# A nanobody at the surface of a SpoIIAA-like protein

Our starting design is a nanobody that sits across a helix and the neighbouring strands of a SpoIIAA-like protein from Hymenobacteraceae. All structures and outcomes here are computed, not measured by experiment.

Target: MLIYSGIITLDYTPATDVLVTSMPDVKQFSLSEVRFSLELIVENIRNYDIKNLLLDSSNSIIEVEDSAYKSVTSKFATDLMATRLQKIARVVTSDAKREERSARLATELKQEMNMPVEFKNFTTRKDAMHWLLDA

Starting design: QVQLQESGGGLVQPGGSLRLSCAASGFTFRVLFDSWVRQAPGEGREWVSSINAFNDSTYYADSVKGRFTIARDNVKNTLYLLMDSLKSDDTAVYYCARQVLIRKLSGKIYWGQGTQVTVSS

Backbone model:
Amino acid sequence: MLIYSGIITLDYTPATDVLVTSMPDVKQFSLSEVRFSLELIVENIRNYDIKNLLLDSSNSIIEVEDSAYKSVTSKFATDLMATRLQKIARVVTSDAKREERSARLATELKQEMNMPVEFKNFTTRKDAMHWLLDA
Amino acid sequence: QVQLQESGGGLVQPGGSLRLSCAASGFTFRVLFDSWVRQAPGEGREWVSSINAFNDSTYYADSVKGRFTIARDNVKNTLYLLMDSLKSDDTAVYYCARQVLIRKLSGKIYWGQGTQVTVSS
């Protein structure tokens, strides 16, 4: 079920308890758009008590400074700790530098915050979904 | 029956100000986000601003940050966009949108009809 459509899309399936996020077109995201998108995701996870998140980043282009990117993603991680989210599956971009940054940050945040959330990257949405649905 | 109705658009000179209103009626569900979105002629819709109904956090597109202010009045059930320092690039139809939590297992976005803002040079 499509529960939000705008800067990103949010598609929630209650039967599997999976929230799918995606960009409908290839889009360059500003810091302000990233910040709002992440807040939108957090708020819907909280209100629907969602356990599984699929982040489809394959169509996103984010050109922000590394420190600003770390700041917004750190806030996202902190906010998620106040939810009952269990798994995050991310579908990666083709941008190798961005993927290197994301992998480094995810490792740092998991170590620093002792997050109970499982996180894994995938190249396809199909594999990401299979992992999320694995008990 | 739920409805969003925008008003306050019009013709202004560059550097002018406008206040848009979005009156909400018939809503009995929890609001998650209220937003302003605009569409210039021949272009797609562009996100302008949003407010989180839970904690009142505000978010702005870079093109309007520092010039526009979003606010909610929960007593009047009205969303506002205060637009200052208007430019020709702000010319568009402005829509309000409301995301609600109708039931725990479903959500919905409601849209207004739009109000025209024209900034003439």

Numbering runs sequentially along each chain, without an antibody scheme. The binder's CDR1 and CDR2 loops meet the target's helical stretch from Arg35 to Asn47, while framework Trp47 rests on target Ile7, Glu33 and Phe36. CDR3 reaches the target's strand at Ile3 and Tyr4, its loop at Pro14 and its helix around Tyr48.

Each round edits the parent sequence, meaning the best design so far, and is judged against it. Only improvements carry forward.

## Along the helix and out to the CDR3 tip

Q: Does Tyr59Ser + Leu105Ile give the target a stronger predicted partner than the parent sequence?

A: No, a far weaker one. In the parent, CDR2's Tyr59 lies against target Arg35, Phe36 and Glu39 and hydrogen-bonds to that glutamate, while CDR3's Leu105 rests on target Pro14. The variant cannot be placed reliably. Losing the broad ring is a plausible cause, but the two edits cannot be separated.

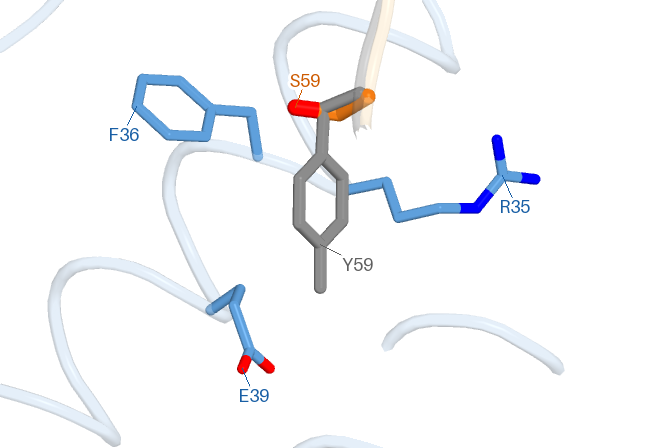
Tyr59Ser laid onto the parent's pose, with the old side chain gray, the new one orange and target Arg35, Phe36 and Glu39 blue. Each close-up shows one of several predicted models, with close polar atoms joined by dashes; a bond that most other predictions lack is treated as absent in the text.

Q: Up, down or flat: predicted binding after Tyr59Pro + Leu101Val?

A: Far down. Proline removes the same ring and constrains the backbone, while valine shortens a CDR3 side chain that leans on target Asn47 and Tyr48. No dependable arrangement emerges, and either edit could be responsible.

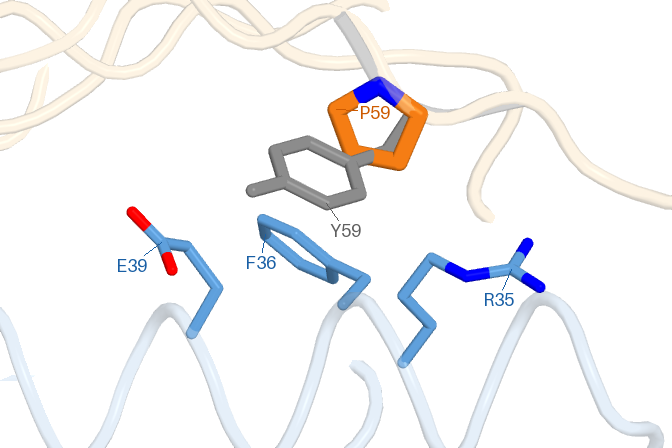
Tyr59Pro laid onto the parent's pose, beside target Arg35, Phe36 and Glu39.

Q: True or false: the Phe33Tyr variant is predicted to bind less tightly than the parent sequence.

A: True, much less tightly. CDR1's Phe33 nestles among target Phe36, Glu39, Leu40 and Glu43. Tyrosine adds only a hydroxyl, yet the binder's placement becomes uncertain. Perhaps this partly greasy site has no room or suitable partner for that group.

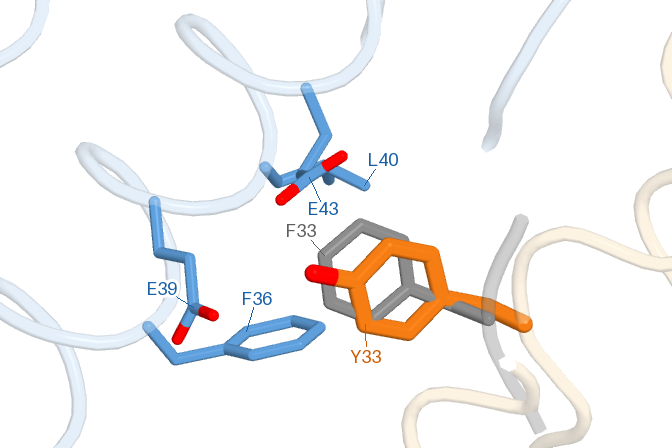
Phe33Tyr among target Phe36, Glu39, Leu40 and Glu43.

Q: Should we expect Leu105Asp to give the target a stronger partner?

A: Yes, a stronger one is predicted, and the edit stays. Where leucine presses on target Pro14, aspartate only grazes it and Met1. Binder Lys104 now settles against target Tyr12, although binder Tyr59 loses its packing with target Arg35. A small charged residue may suit this edge by letting the loop sit differently.

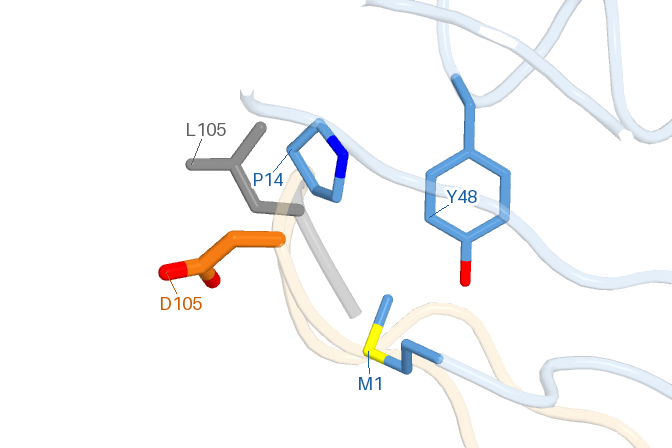
Leu105Asp near target Met1, Pro14 and Tyr48.

Q: Is modelled binding up, down or flat after Asp105Met?

A: Down. Methionine keeps only the faint touch on target Met1, and binder Lys104 comes off target Tyr12. This supports the idea that aspartate helps through its neighbour.

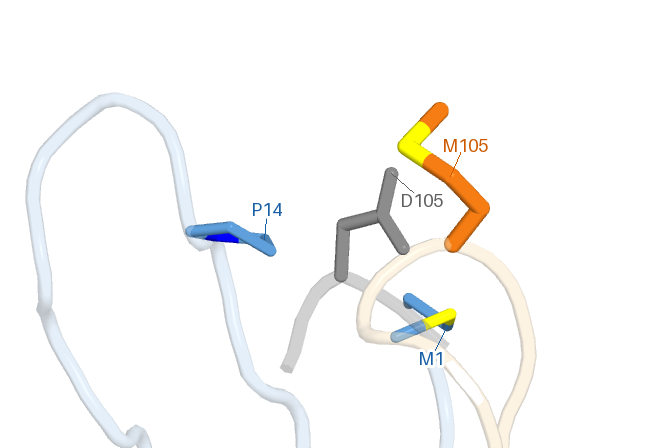
Asp105Met near target Met1 and Pro14.

## CDR2 and CDR1 on the helical face

Q: True or false: Asn52Arg loosens the predicted grip on the target.

A: False; the predicted grip tightens, and Arg52 joins the parent sequence. In the current parent, this CDR2 asparagine hydrogen-bonds to target Glu39 and Glu43. Arginine forms salt bridges with them and also lies along Glu43. The glutamates sit about a helical turn apart, so a long, positive side chain is probably well suited to span them. Binder Phe33 gives up its contact with target Glu39.

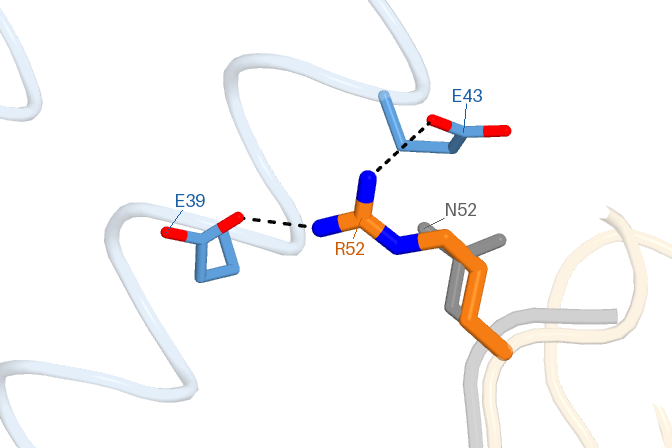
Asn52Arg beside target Glu39 and Glu43.

Q: Does Ser50His make a stronger computed partner for the target?

A: No, a much weaker one. The small Ser50 of CDR2 fits against target Phe36. With histidine there is no trustworthy picture of the complex, and crowding by the larger ring is a reasonable guess.

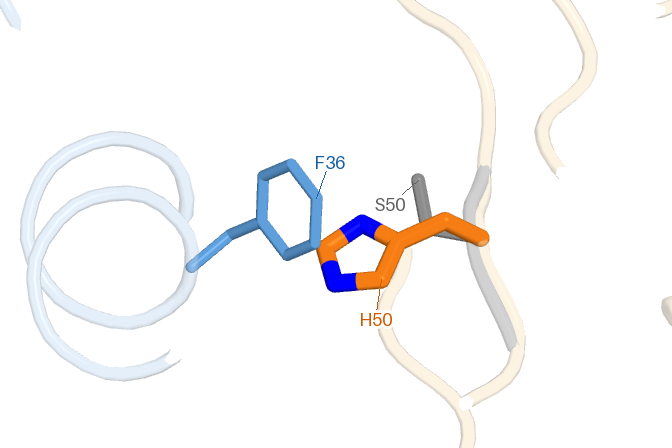
Ser50His laid onto the parent's pose, next to target Phe36.

Q: Up, down or flat: expected binding after Leu32Ser?

A: Sharply down. CDR1's Leu32 leans on target Asn47, and the serine variant finds no convincing position. Even a polar target residue offers a surface to cover, and serine may be too short to cover it.

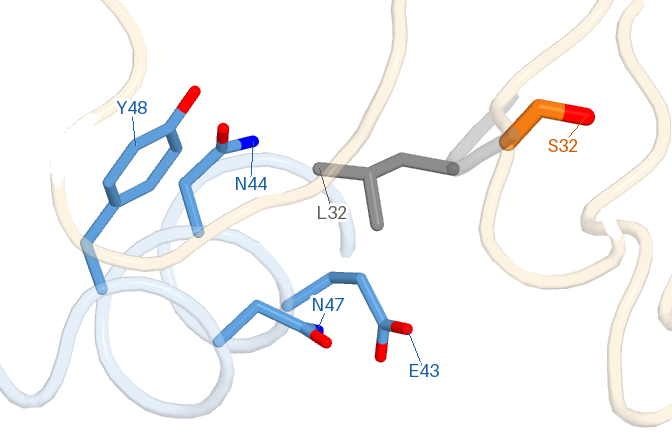
Leu32Ser laid onto the parent's pose, with target Glu43, Asn44, Asn47 and Tyr48.

Q: True or false: the Arg30Leu variant is modelled to bind less tightly than its parent.

A: True, by a wide margin. CDR1's Arg30 hydrogen-bonds to target Asn47 but lies near the similarly charged target Arg46. Leucine offers neither the charge nor that bond, and its variant cannot be positioned with confidence. The bond may matter more than any repulsion.

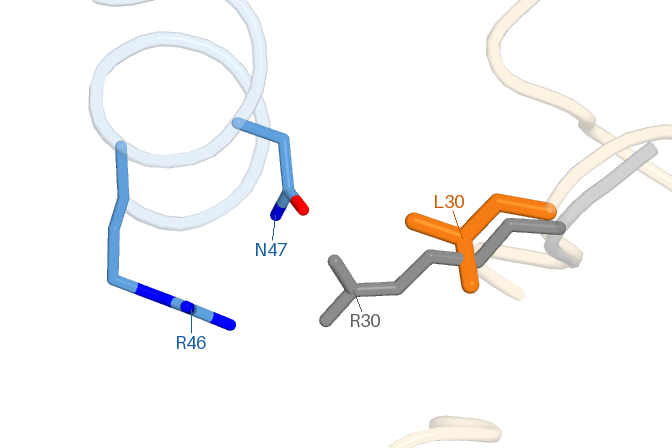
Arg30Leu laid onto the parent's pose, near target Arg46 and Asn47.

## Between the strand and the helix

Q: Is Ile109Thr predicted to give the target a stronger partner?

A: No, a far weaker one. CDR3's Ile109 rests against target Tyr4, and threonine trades that contact for a hydrogen bond to the backbone of target Ser5. A polar bond must compete with water, and here it apparently fails to repay the lost hydrophobic packing.

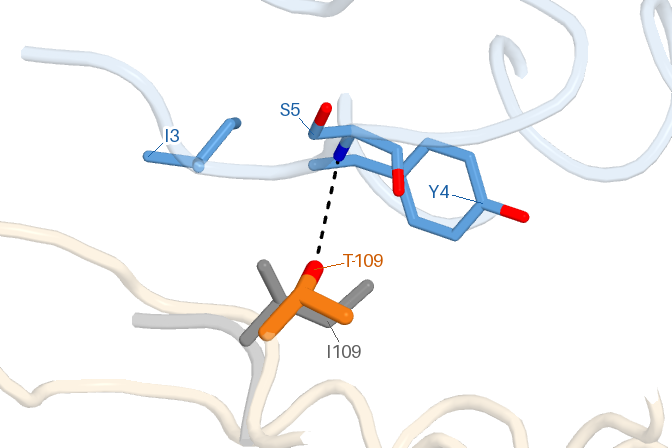
Ile109Thr beside target Ile3, Tyr4 and Ser5.

Q: Does computed binding go up, go down or stay flat with Leu32Tyr?

A: It goes far down. Replacing the leucine against target Asn47 with a large ring leaves the complex poorly defined. Since serine also fares badly, the site seems to need a particular size and shape.

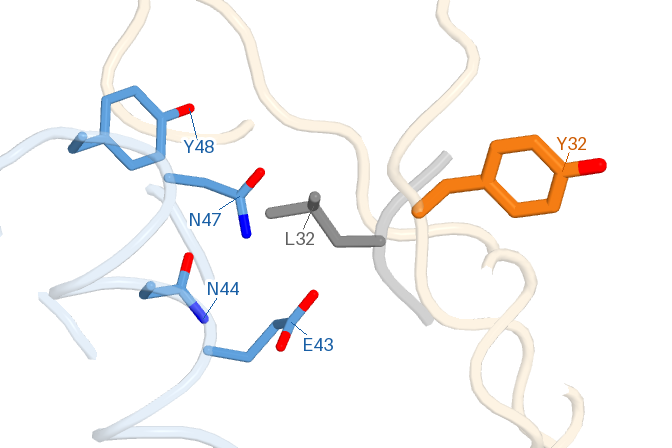
Leu32Tyr laid onto the parent's pose, with target Glu43, Asn44, Asn47 and Tyr48.

Q: True or false: Phe54Ser + Ser106Lys weakens predicted binding.

A: False; predicted binding is tighter, and both edits carry forward. In CDR2, Phe54 only skims target Glu43 and Arg46, whereas serine hydrogen-bonds to Glu43. In CDR3, position 106 brushes target Met1 and Tyr48 both before and after. The new bond is an appealing explanation, but neither edit is tested alone, so neither can take the credit.

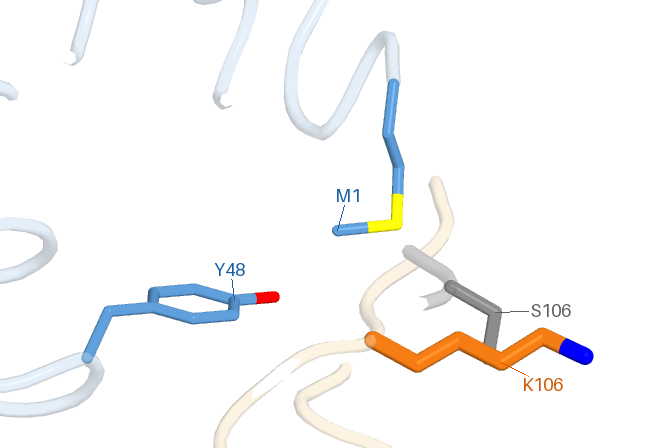
Ser106Lys near target Met1 and Tyr48.

Q: Would Gln99Phe give the target a stronger modelled partner?

A: No, a much weaker one. CDR3's Gln99 links the target's strand and helix, hydrogen-bonding to the Ile3 backbone and to Asn44 while lying against Tyr4. The variant has no reliable placement, probably because a bulky phenyl ring cannot supply those bonds.

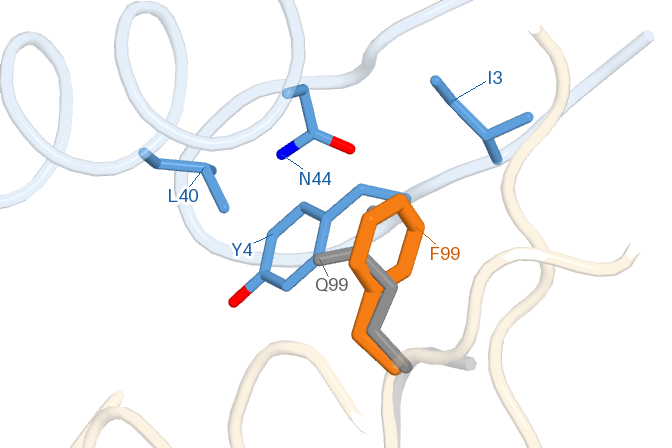
Gln99Phe laid onto the parent's pose, among target Ile3, Tyr4, Leu40 and Asn44.

Q: Up, down or flat: predicted binding after Leu32Val?

A: Steeply down. Valine is hydrophobic like leucine, but it is shorter and branches nearer the backbone, and the binder's position is again unresolved. Together with serine and tyrosine, it suggests that leucine's particular fit against target Asn47 matters.

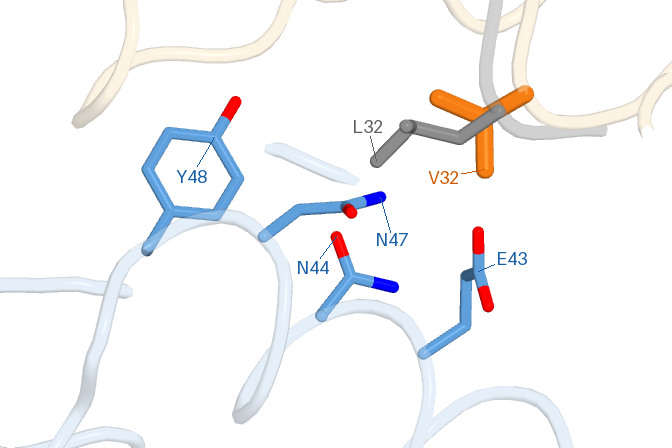
Leu32Val with target Glu43, Asn44, Asn47 and Tyr48.

## From the CDR3 tip back along the helix

Q: True or false: the Asp105Tyr variant is expected to bind less tightly than the parent sequence.

A: True, far less tightly. By this round, binder Asp105 sits against target Pro14. Tyrosine merely grazes target Met1, although the backbone of binder Ile102 gains a hydrogen bond to target Tyr48. Aspartate has now outdone leucine, methionine and tyrosine, suggesting that this loop prefers a small or charged residue here.

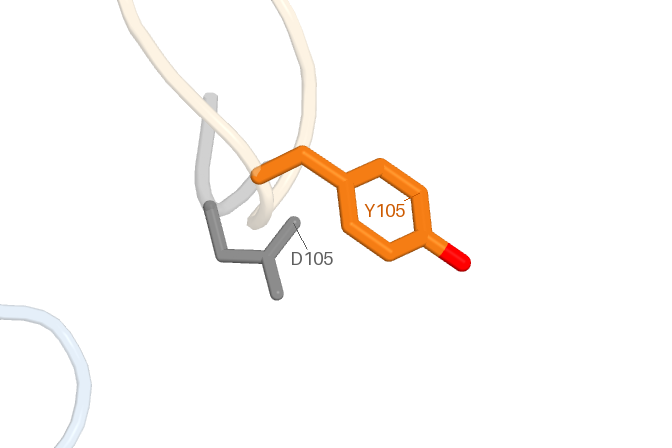
Asp105Tyr with the parent laid onto the variant's pose, and no target residue close enough to draw.

Q: Does Leu101Phe give the target a stronger predicted partner?

A: Yes, a stronger one, and the edit is kept. Both side chains lie against target Asn47 and Tyr48, but a flat ring may cover them better. Elsewhere, binder Tyr59 regains its packing with target Arg35 and its hydrogen bond to Glu39, and binder Lys104 gains a hydrogen bond to target Tyr12. Some of the benefit may therefore be indirect.

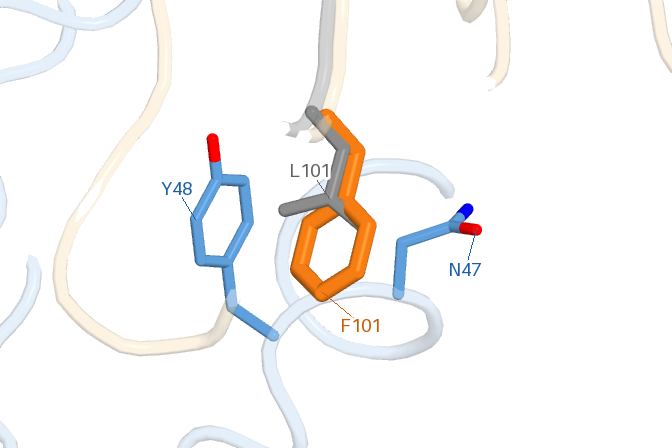
Leu101Phe beside target Asn47 and Tyr48.

Q: After Tyr59Trp, is computed binding up, down or flat?

A: About flat, so the parent sequence keeps tyrosine. Tryptophan covers the same target Arg35, Phe36 and Glu39 without the hydrogen bond to Glu39, and binder Ser54 loses its bond to target Glu43. The broader ring may offset those losses.

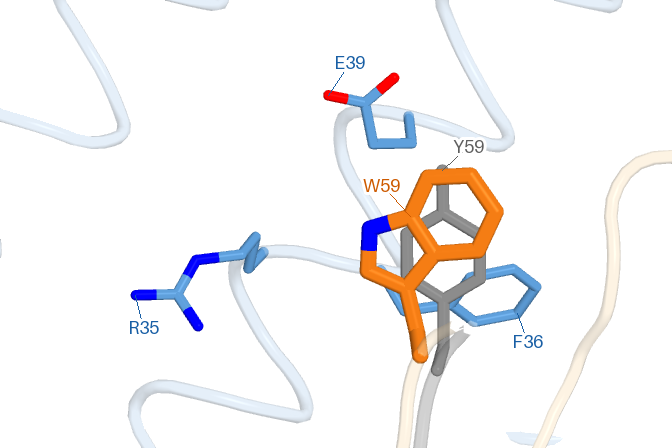
Tyr59Trp beside target Arg35, Phe36 and Glu39.

## The whole interface

The best design carries Asn52Arg + Phe54Ser + Leu101Phe + Leu105Asp + Ser106Lys. Its interface is confidently modelled, and its predicted binding is far better than that of the start.

Final design: QVQLQESGGGLVQPGGSLRLSCAASGFTFRVLFDSWVRQAPGEGREWVSSIRASNDSTYYADSVKGRFTIARDNVKNTLYLLMDSLKSDDTAVYYCARQVFIRKDKGKIYWGQGTQVTVSS

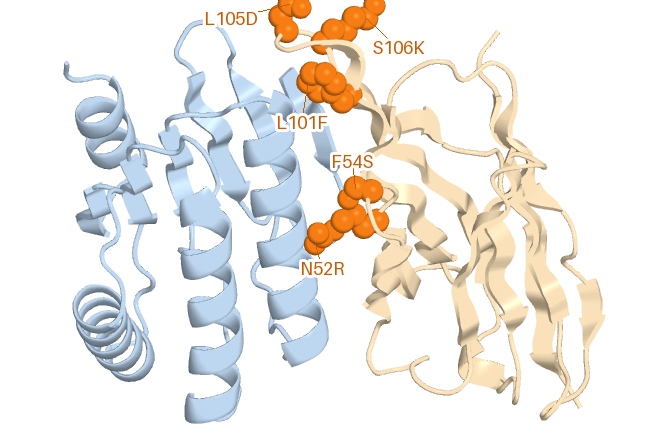
The final complex, with the target pale blue, the binder pale orange and side chains that differ from the start as orange spheres.

So what does this target want? At its acidic Glu39 and Glu43, the predictions favor a long positive side chain, binder Arg52. Binder Ser54 adds a hydrogen bond there, though its benefit is seen only together with Lys106. Around target Phe36, they favor phenylalanine at binder position 33, a small residue at 50 and an aromatic ring at 59, where tyrosine and tryptophan do about equally well. The binder's framework contributes Trp47, plus hydrogen bonds from Asp62 and Lys65 to target Ser32, but no round tests these.

Around target Asn47 and Tyr48, the predictions favor the binder's hydrogen-bonding Arg30, closely fitting Leu32 and aromatic Phe101. Along the target's strand, they favor the binder's polar Gln99 and hydrophobic Ile109. At the CDR3 tip they favor Asp105, whose neighbour Lys104 ends up with a salt bridge to target Asp17 and hydrogen bonds to target Tyr12 and the backbone of Tyr48 and Asp49.

On the binder, the predictions argue against a hydroxyl on the ring at 33, extra bulk at 50, resizing Leu32, large hydrophobic residues at 105, greasy replacements for Arg30 or Gln99, and trading the packing of Ile109 for a hydrogen bond.